# A nanobody against F(420)H(2) dehydrogenase subunit O

An arginine sits in a loop of F(420)H(2) dehydrogenase subunit O from Methanosarcinaceae, offering both a positive charge and a long chain to pack against. Our nanobody meets it there, along with a lysine and an isoleucine on nearby strands. All structures and binding outcomes here are computed, not measured.

Target: MADCDLCSVSIPTVVPVRVFVPRFENSYPEGIWKGLCEPCLKAAKETADRFATSSSCGTAGKCDLCGTIAQLQPVQISRPSFSKGQEEDTVMLCKKCLAAVQEADKNWQKEKEQEQHEHH

Starting nanobody: QVQLVESGGGVVQTGDSLMLSCTVSGHTLPIYYMGWFRQTPRKQREFVAAIIISDGEKIYGNSVKGRFTVSRDNAKNMVYLRMNSLKPEDTAVYFCAVDLLVGPGAPPNSDLEYWGQGTQVTVSS

This is the structural model for those sequences.
Amino acid sequence: MADCDLCSVSIPTVVPVRVFVPRFENSYPEGIWKGLCEPCLKAAKETADRFATSSSCGTAGKCDLCGTIAQLQPVQISRPSFSKGQEEDTVMLCKKCLAAVQEADKNWQKEKEQEQHEHH
Amino acid sequence: QVQLVESGGGVVQTGDSLMLSCTVSGHTLPIYYMGWFRQTPRKQREFVAAIIISDGEKIYGNSVKGRFTVSRDNAKNMVYLRMNSLKPEDTAVYFCAVDLLVGPGAPPNSDLEYWGQGTQVTVSS
Repeated sequence: MADCDLCSVSIPTVVPVRVFVPRFENSYPEGIWKGLCEPCLKAAKETADRFATSSSCGTAGKCDLCGTIAQLQPVQISRPSFSKGQEEDTVMLCKKCLAAVQEADKNWQKEKEQEQHEHH
Repeated sequence: QVQLVESGGGVVQTGDSLMLSCTVSGHTLPIYYMGWFRQTPRKQREFVAAIIISDGEKIYGNSVKGRFTVSRDNAKNMVYLRMNSLKPEDTAVYFCAVDLLVGPGAPPNSDLEYWGQGTQVTVSS
């Protein structure tokens, strides 16, 4: 079981996302692996695609995935809630993490295609 | 042991100015950023301002841009927040924060993020 690094849902498998964390640059110059559930990956990817075609500056703050102080874009996610089943929330992601999500989605779709081929 | 001590909070009137300061001590690793966050009882902690140490870039939250200025004293490891044109909405506990760069051999879950105890700023109508 692994936890999604955005919504904290516990699931058997998360999608790997490689992020660069500034405070770890000396120890992990190639980045640190984070994990996202598919719904959070999709939400972040959709935001990344909109950002690529927009000049919006976003809101300054600390990125919810890598901790970078930067301009951030809001990403709407759903969190598990004991009393409600699911709750809406907004996380804030930097440009670099949005790009990392796009790369992770590309790799994940290739992996899913390979699995489908192996079963056919 | 890393310590952050804020000072300069208080009660002021709308339109007043106030300066907060924070002294950072006890660190043996380089600093990534020095900055300020604020907390009200009803909201999660809000980013206010920070300085990225490597290039001196100053970053401000949208609600304070143009009114607040962050600065640092390199020789003394101090960070300052000058708050001008204060509004009642600026009422909060203000926290100093730093992230240190992780040294070689540290685990990837190392927590090198440090916070001060906070200083209250209250802006009366």

Numbering is sequential along each chain. Every design makes two substitutions in the baseline, the best nanobody so far, so neither can take sole credit or blame.

## CDR2 and the target's strands

Q: Binder Ile52 and Ile59 both rest against target Ile69. What happens to binding with I52W and I59T?

A: Predicted binding gets much weaker, and no reliable complex emerges. Tryptophan may crowd this hydrophobic patch while threonine covers it poorly.

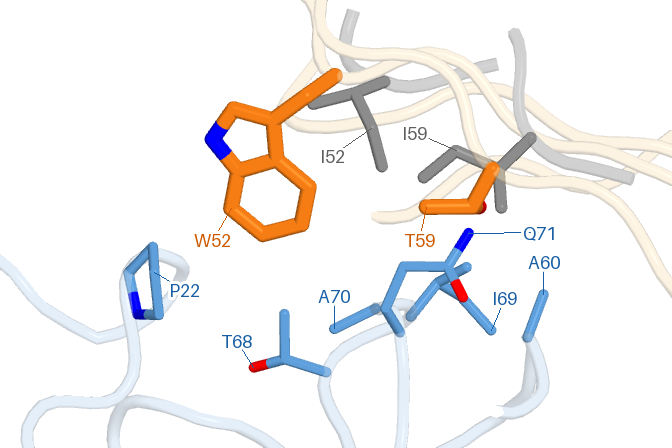
I52W and I59T near target Ala60, Ile69 and Ala70, with old side chains gray, new ones orange and target residues blue. In every panel, a dashed line is a polar contact in that particular model; the text counts only contacts that most of the models share.

## CDR3 and the target's basic residues

Q: Binder Asp99 forms salt bridges with target Arg23 and Lys62, while Pro107 brushes target Phe24 and Tyr28. Would D99L with P107D be a stronger or weaker candidate?

A: Weaker, the prediction suggests. Asp107 only grazes Phe24. Leu99 lies against Arg23 but cannot pair with either charge, a likely cost.

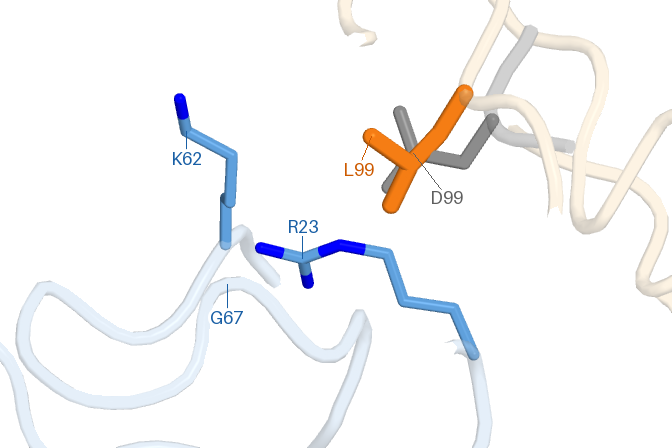
D99L with target Arg23, Lys62 and Gly67.

Q: Binder Val102 touches target Arg23 and Phe24, and Glu113 pairs with target Lys62. How do V102A and E113Q affect recognition?

A: Predicted recognition improves, making this the baseline. Ala102 keeps valine's backbone hydrogen bond to Arg23 and its Phe24 contact, while Gln113 hardly reaches Lys62. A smaller residue may fit 102 better, though no gained contact explains the result.

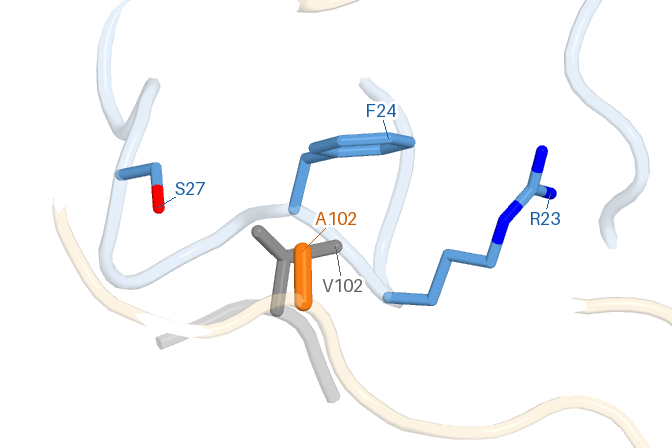
V102A with target Arg23, Phe24 and Ser27.

Q: Binder Asp99 now bridges only target Lys62, and Ser110 lies against target Phe24. Good or bad for binding: D99W with S110T?

A: Very bad, by prediction, with no dependable pose. Tryptophan probably puts too much uncharged bulk beside the lysine.

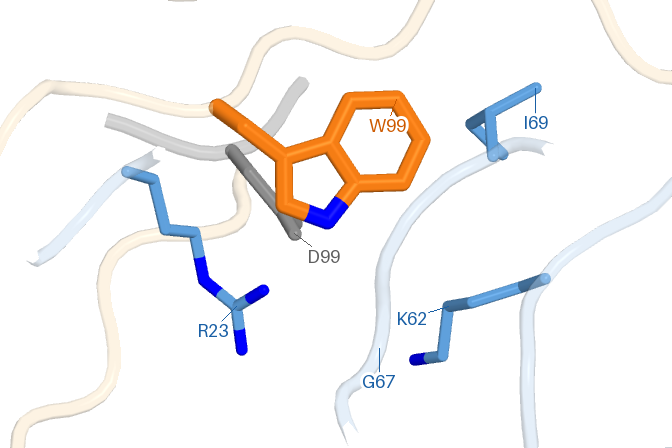
D99W with target Arg23, Lys62 and Ile69.

Q: Binder Gly105 grazes target Ser27, and Leu112 grazes target Arg23. Do G105E and L112M give tighter binding than the baseline?

A: No, predicted binding is essentially unchanged, and the baseline stays. Glu105 finds no lasting partner, while Met112 settles against target Lys62 and Ile69. Contacts lost at target Phe24 and Tyr28 may offset that gain.

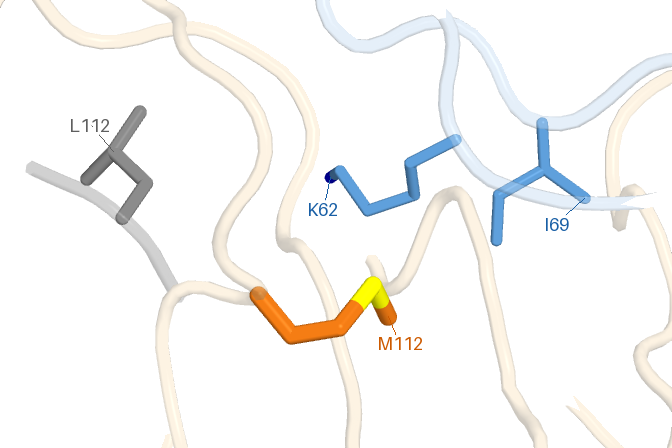
L112M with target Lys62 and Ile69, the old binder laid onto the new pose.

## The hydrophobic and aromatic contacts

Q: Binder Ile52 touches target Ile69, and Ala106's backbone hydrogen-bonds to target Tyr28. What happens with I52V and A106V?

A: Modelled binding weakens. Val52 loses steady contact, apparently too short, and Val106 loses the hydrogen bond, perhaps because branching strains the loop.

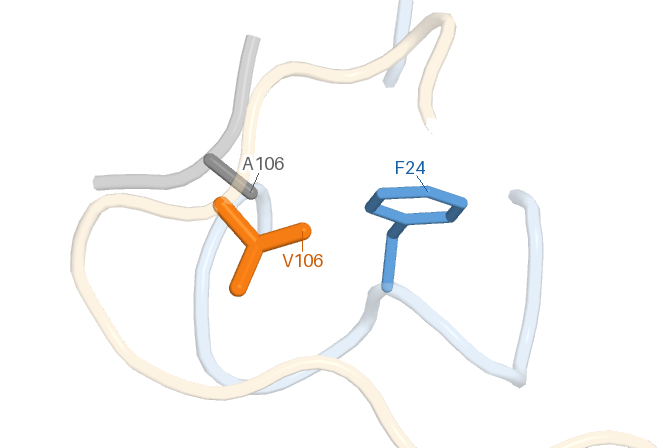
A106V with target Phe24.

Q: In CDR1, binder Tyr32 rests on target Pro22, and Tyr33 on target Ile69. Would Y32P with Y33L be stronger or weaker?

A: Much weaker, it seems: the prediction finds no convincing complex. Both rings disappear, and proline may distort the CDR1 backbone.

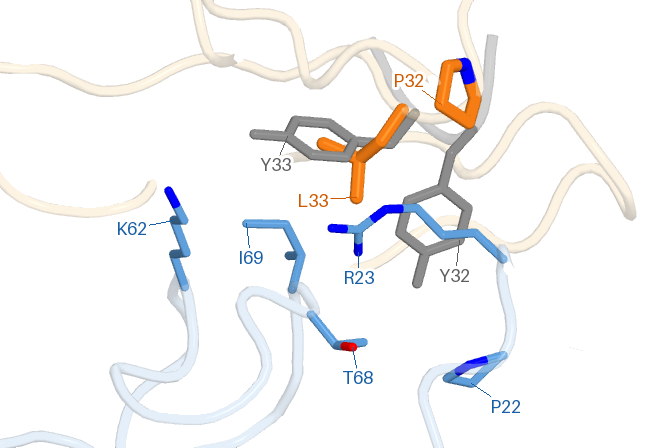
Y32P and Y33L with target Pro22, Arg23 and Ile69.

Q: Binder Asp99 pairs with target Lys62, and Pro104 skims target Ser27. Can you explain what D99F and P104K do to recognition?

A: Predicted recognition suffers badly, leaving no trustworthy pose. Again a hydrophobe displaces the acid, and the added lysine may be unwelcome near an already basic site.

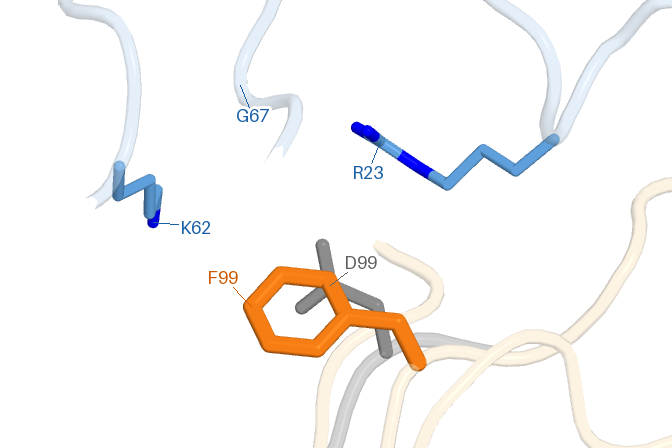
D99F with target Arg23, Lys62 and Gly67.

Q: Binder Ala50 just reaches target Ile69, while Pro108 nestles against target Tyr28 and Ile32. Good or bad: A50Q with P108E?

A: Very bad for predicted binding. Both new residues keep those contacts, but binder Ile59 leaves Ile69 and Asp99 loses its salt bridge. Larger polar groups against hydrophobic surfaces may shift the whole fit.

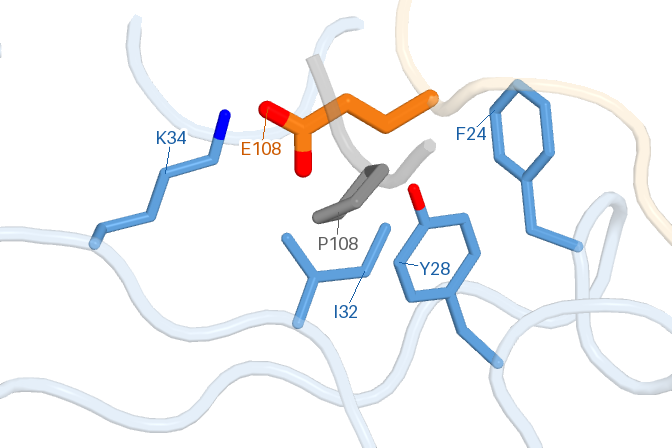
P108E with target Phe24, Tyr28, Ile32 and Lys34.

## CDR3 along the Arg23 loop

Q: Binder Leu100 and Gly105 lightly touch target Arg23 and Ser27, respectively. Do L100Y and G105Y tighten binding?

A: No, computed binding is weaker. Neither ring adds appreciable contact. Binder Gln113 gains a hydrogen bond to target Lys62, but Asp99 loses its bridge there, possibly a poor exchange.

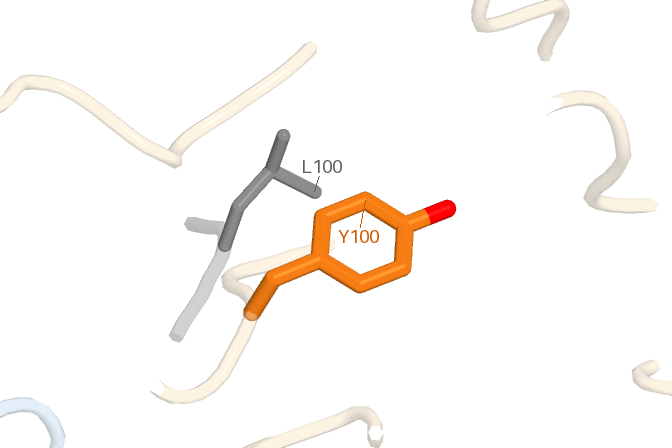
L100Y, with no target residue close enough to draw.

Q: Binder Ile59 leans on target Ile69, and Ala102 meets target Arg23 and Phe24. What happens with I59V and A102W?

A: Binding is predicted to weaken. These contacts survive, but binder Pro108 leaves target Ile32. Tryptophan may nudge CDR3 aside, while valine offers less hydrophobic surface.

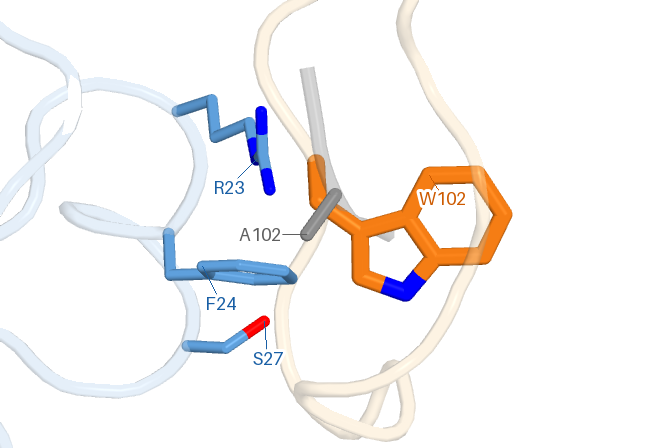
A102W with target Arg23, Phe24 and Ser27.

Q: Binder Leu101 lies along target Arg23, and Gly103's backbone hydrogen-bonds to target Ser27. Is L101Q with G103L stronger or weaker?

A: Weaker in the model. Yet Gln101 adds hydrogen bonds to the target backbone at Pro22 and Arg23, and Leu103 keeps the Ser27 bond. The contacts do not explain the decline; perhaps the loop needs glycine's flexibility.

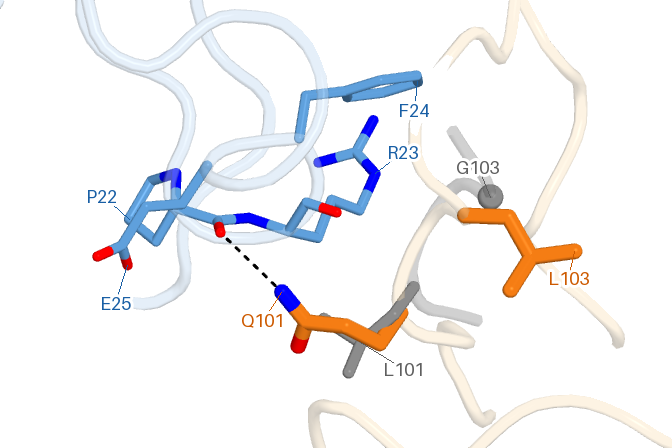
L101Q and G103L with target Pro22, Arg23, Phe24 and Glu25.

## Across the three CDRs

Q: Return to binder Tyr32 and Tyr33, against target Pro22 and Ile69. How do Y32F and Y33T affect recognition?

A: Predicted recognition looks essentially the same, so the baseline stands. Phe32 covers target Pro22 and Arg23, while Thr33 scarcely meets Ile69. Binder Asp99 loses its bridge, but new contacts, including Leu100's backbone bond to Arg23, may compensate.

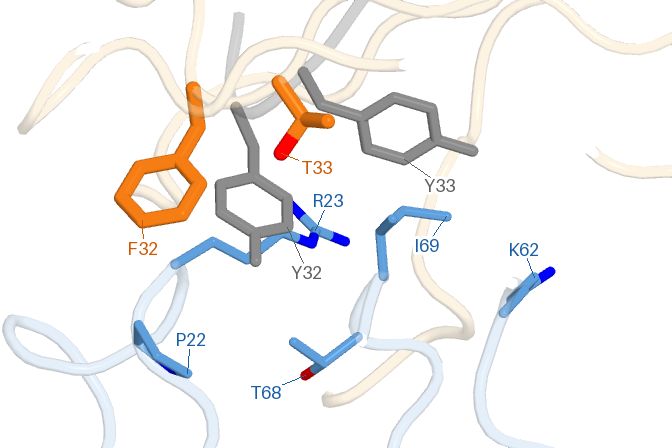
Y32F and Y33T with target Pro22, Arg23 and Ile69.

Q: Binder Ala106 bonds through its backbone to target Tyr28, and Pro107 brushes target Phe24 and Tyr28. Good or bad: A106S with P107S?

A: Good, by prediction, and both join the baseline. The serines keep those contacts. Binder Gln113 gains contact with target Arg23 and a hydrogen bond to Lys62, though binder Asn62 releases target Gly58. Small polar residues may let CDR3 settle better.

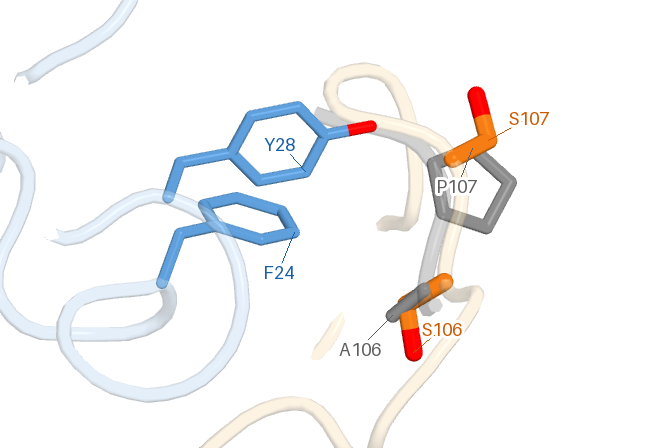
A106S and P107S with target Phe24 and Tyr28.

Q: Binder Leu101 now touches target Arg23 and Glu25, while Gly103 grazes target Ser27. Do L101V and G103P bind more tightly than this baseline?

A: No, expected binding is weaker. Pro103's backbone bonds to Ser27, but Val101 only skims Arg23 and Asn26, and binder Tyr32 and Ile52 lose contacts with target Ile69. Shorter reach and a stiffer loop may both contribute.

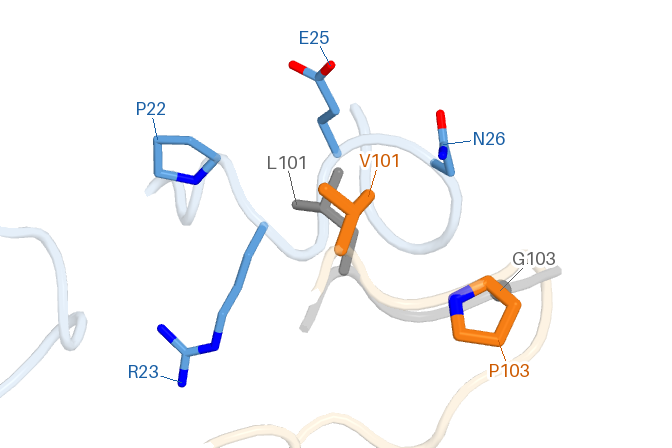
L101V and G103P with target Pro22, Arg23, Glu25 and Asn26.

Q: Binder Ile59 touches target Ile69, while Gln113 lies against target Arg23 and hydrogen-bonds to Lys62. What happens with I59F and Q113E?

A: Predicted binding improves, and both are kept. Phe59 spans target Ala60, Ile69 and Ala70, Glu113 restores its salt bridge, and binder Asn62 hydrogen-bonds to target Gly58 and Thr59. Broader hydrophobic cover and charge pairing plausibly both help.

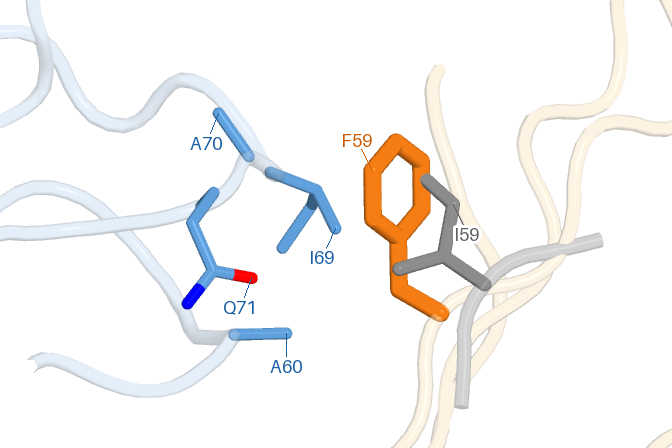
I59F with target Ala60, Ile69, Ala70 and Gln71.

## What this target wants

That design is the best overall, with a confidently modelled interface and far better predicted binding than the start. It carries I59F, V102A, A106S and P107S, with position 113 back at glutamate.

Final nanobody: QVQLVESGGGVVQTGDSLMLSCTVSGHTLPIYYMGWFRQTPRKQREFVAAIIISDGEKFYGNSVKGRFTVSRDNAKNMVYLRMNSLKPEDTAVYFCAVDLLAGPGSSPNSDLEYWGQGTQVTVSS

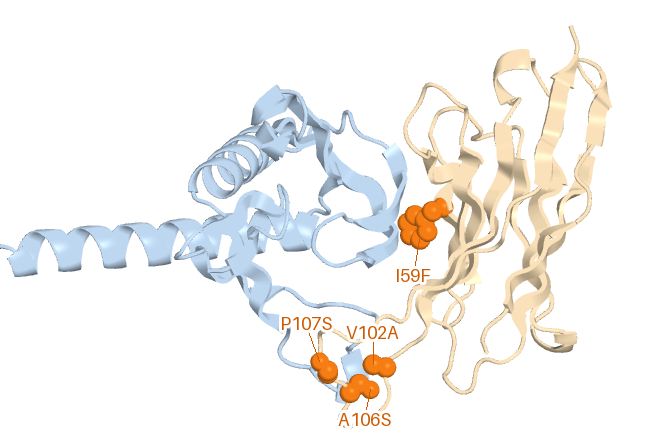
The final complex, target pale blue and binder pale orange, with side chains that differ from the start as orange spheres.

The predictions favor hydrophobic cover around target Ile69, supplied by binder Tyr32, Tyr33, Phe47, Ile52 and Phe59, although Phe32 with Thr33 is tolerated in an earlier baseline. Facing target Arg23 and Lys62, they favor aspartate at binder 99, with glutamate or glutamine workable at 113.

Along target Arg23 to Tyr28, they favor binder Leu101 and small residues at 102, 103, 106 and 107, several of which bond through their backbones. Binder Pro108 supplies a nonpolar face for target Tyr28 and Ile32.

With the caution that substitutions come in pairs, the predictions advise against hydrophobes at binder 99, tryptophan at 52 or 102, shorter side chains at 52, 59 or 101, proline at 32, replacing Gly103, and large polar residues at 50 and 108.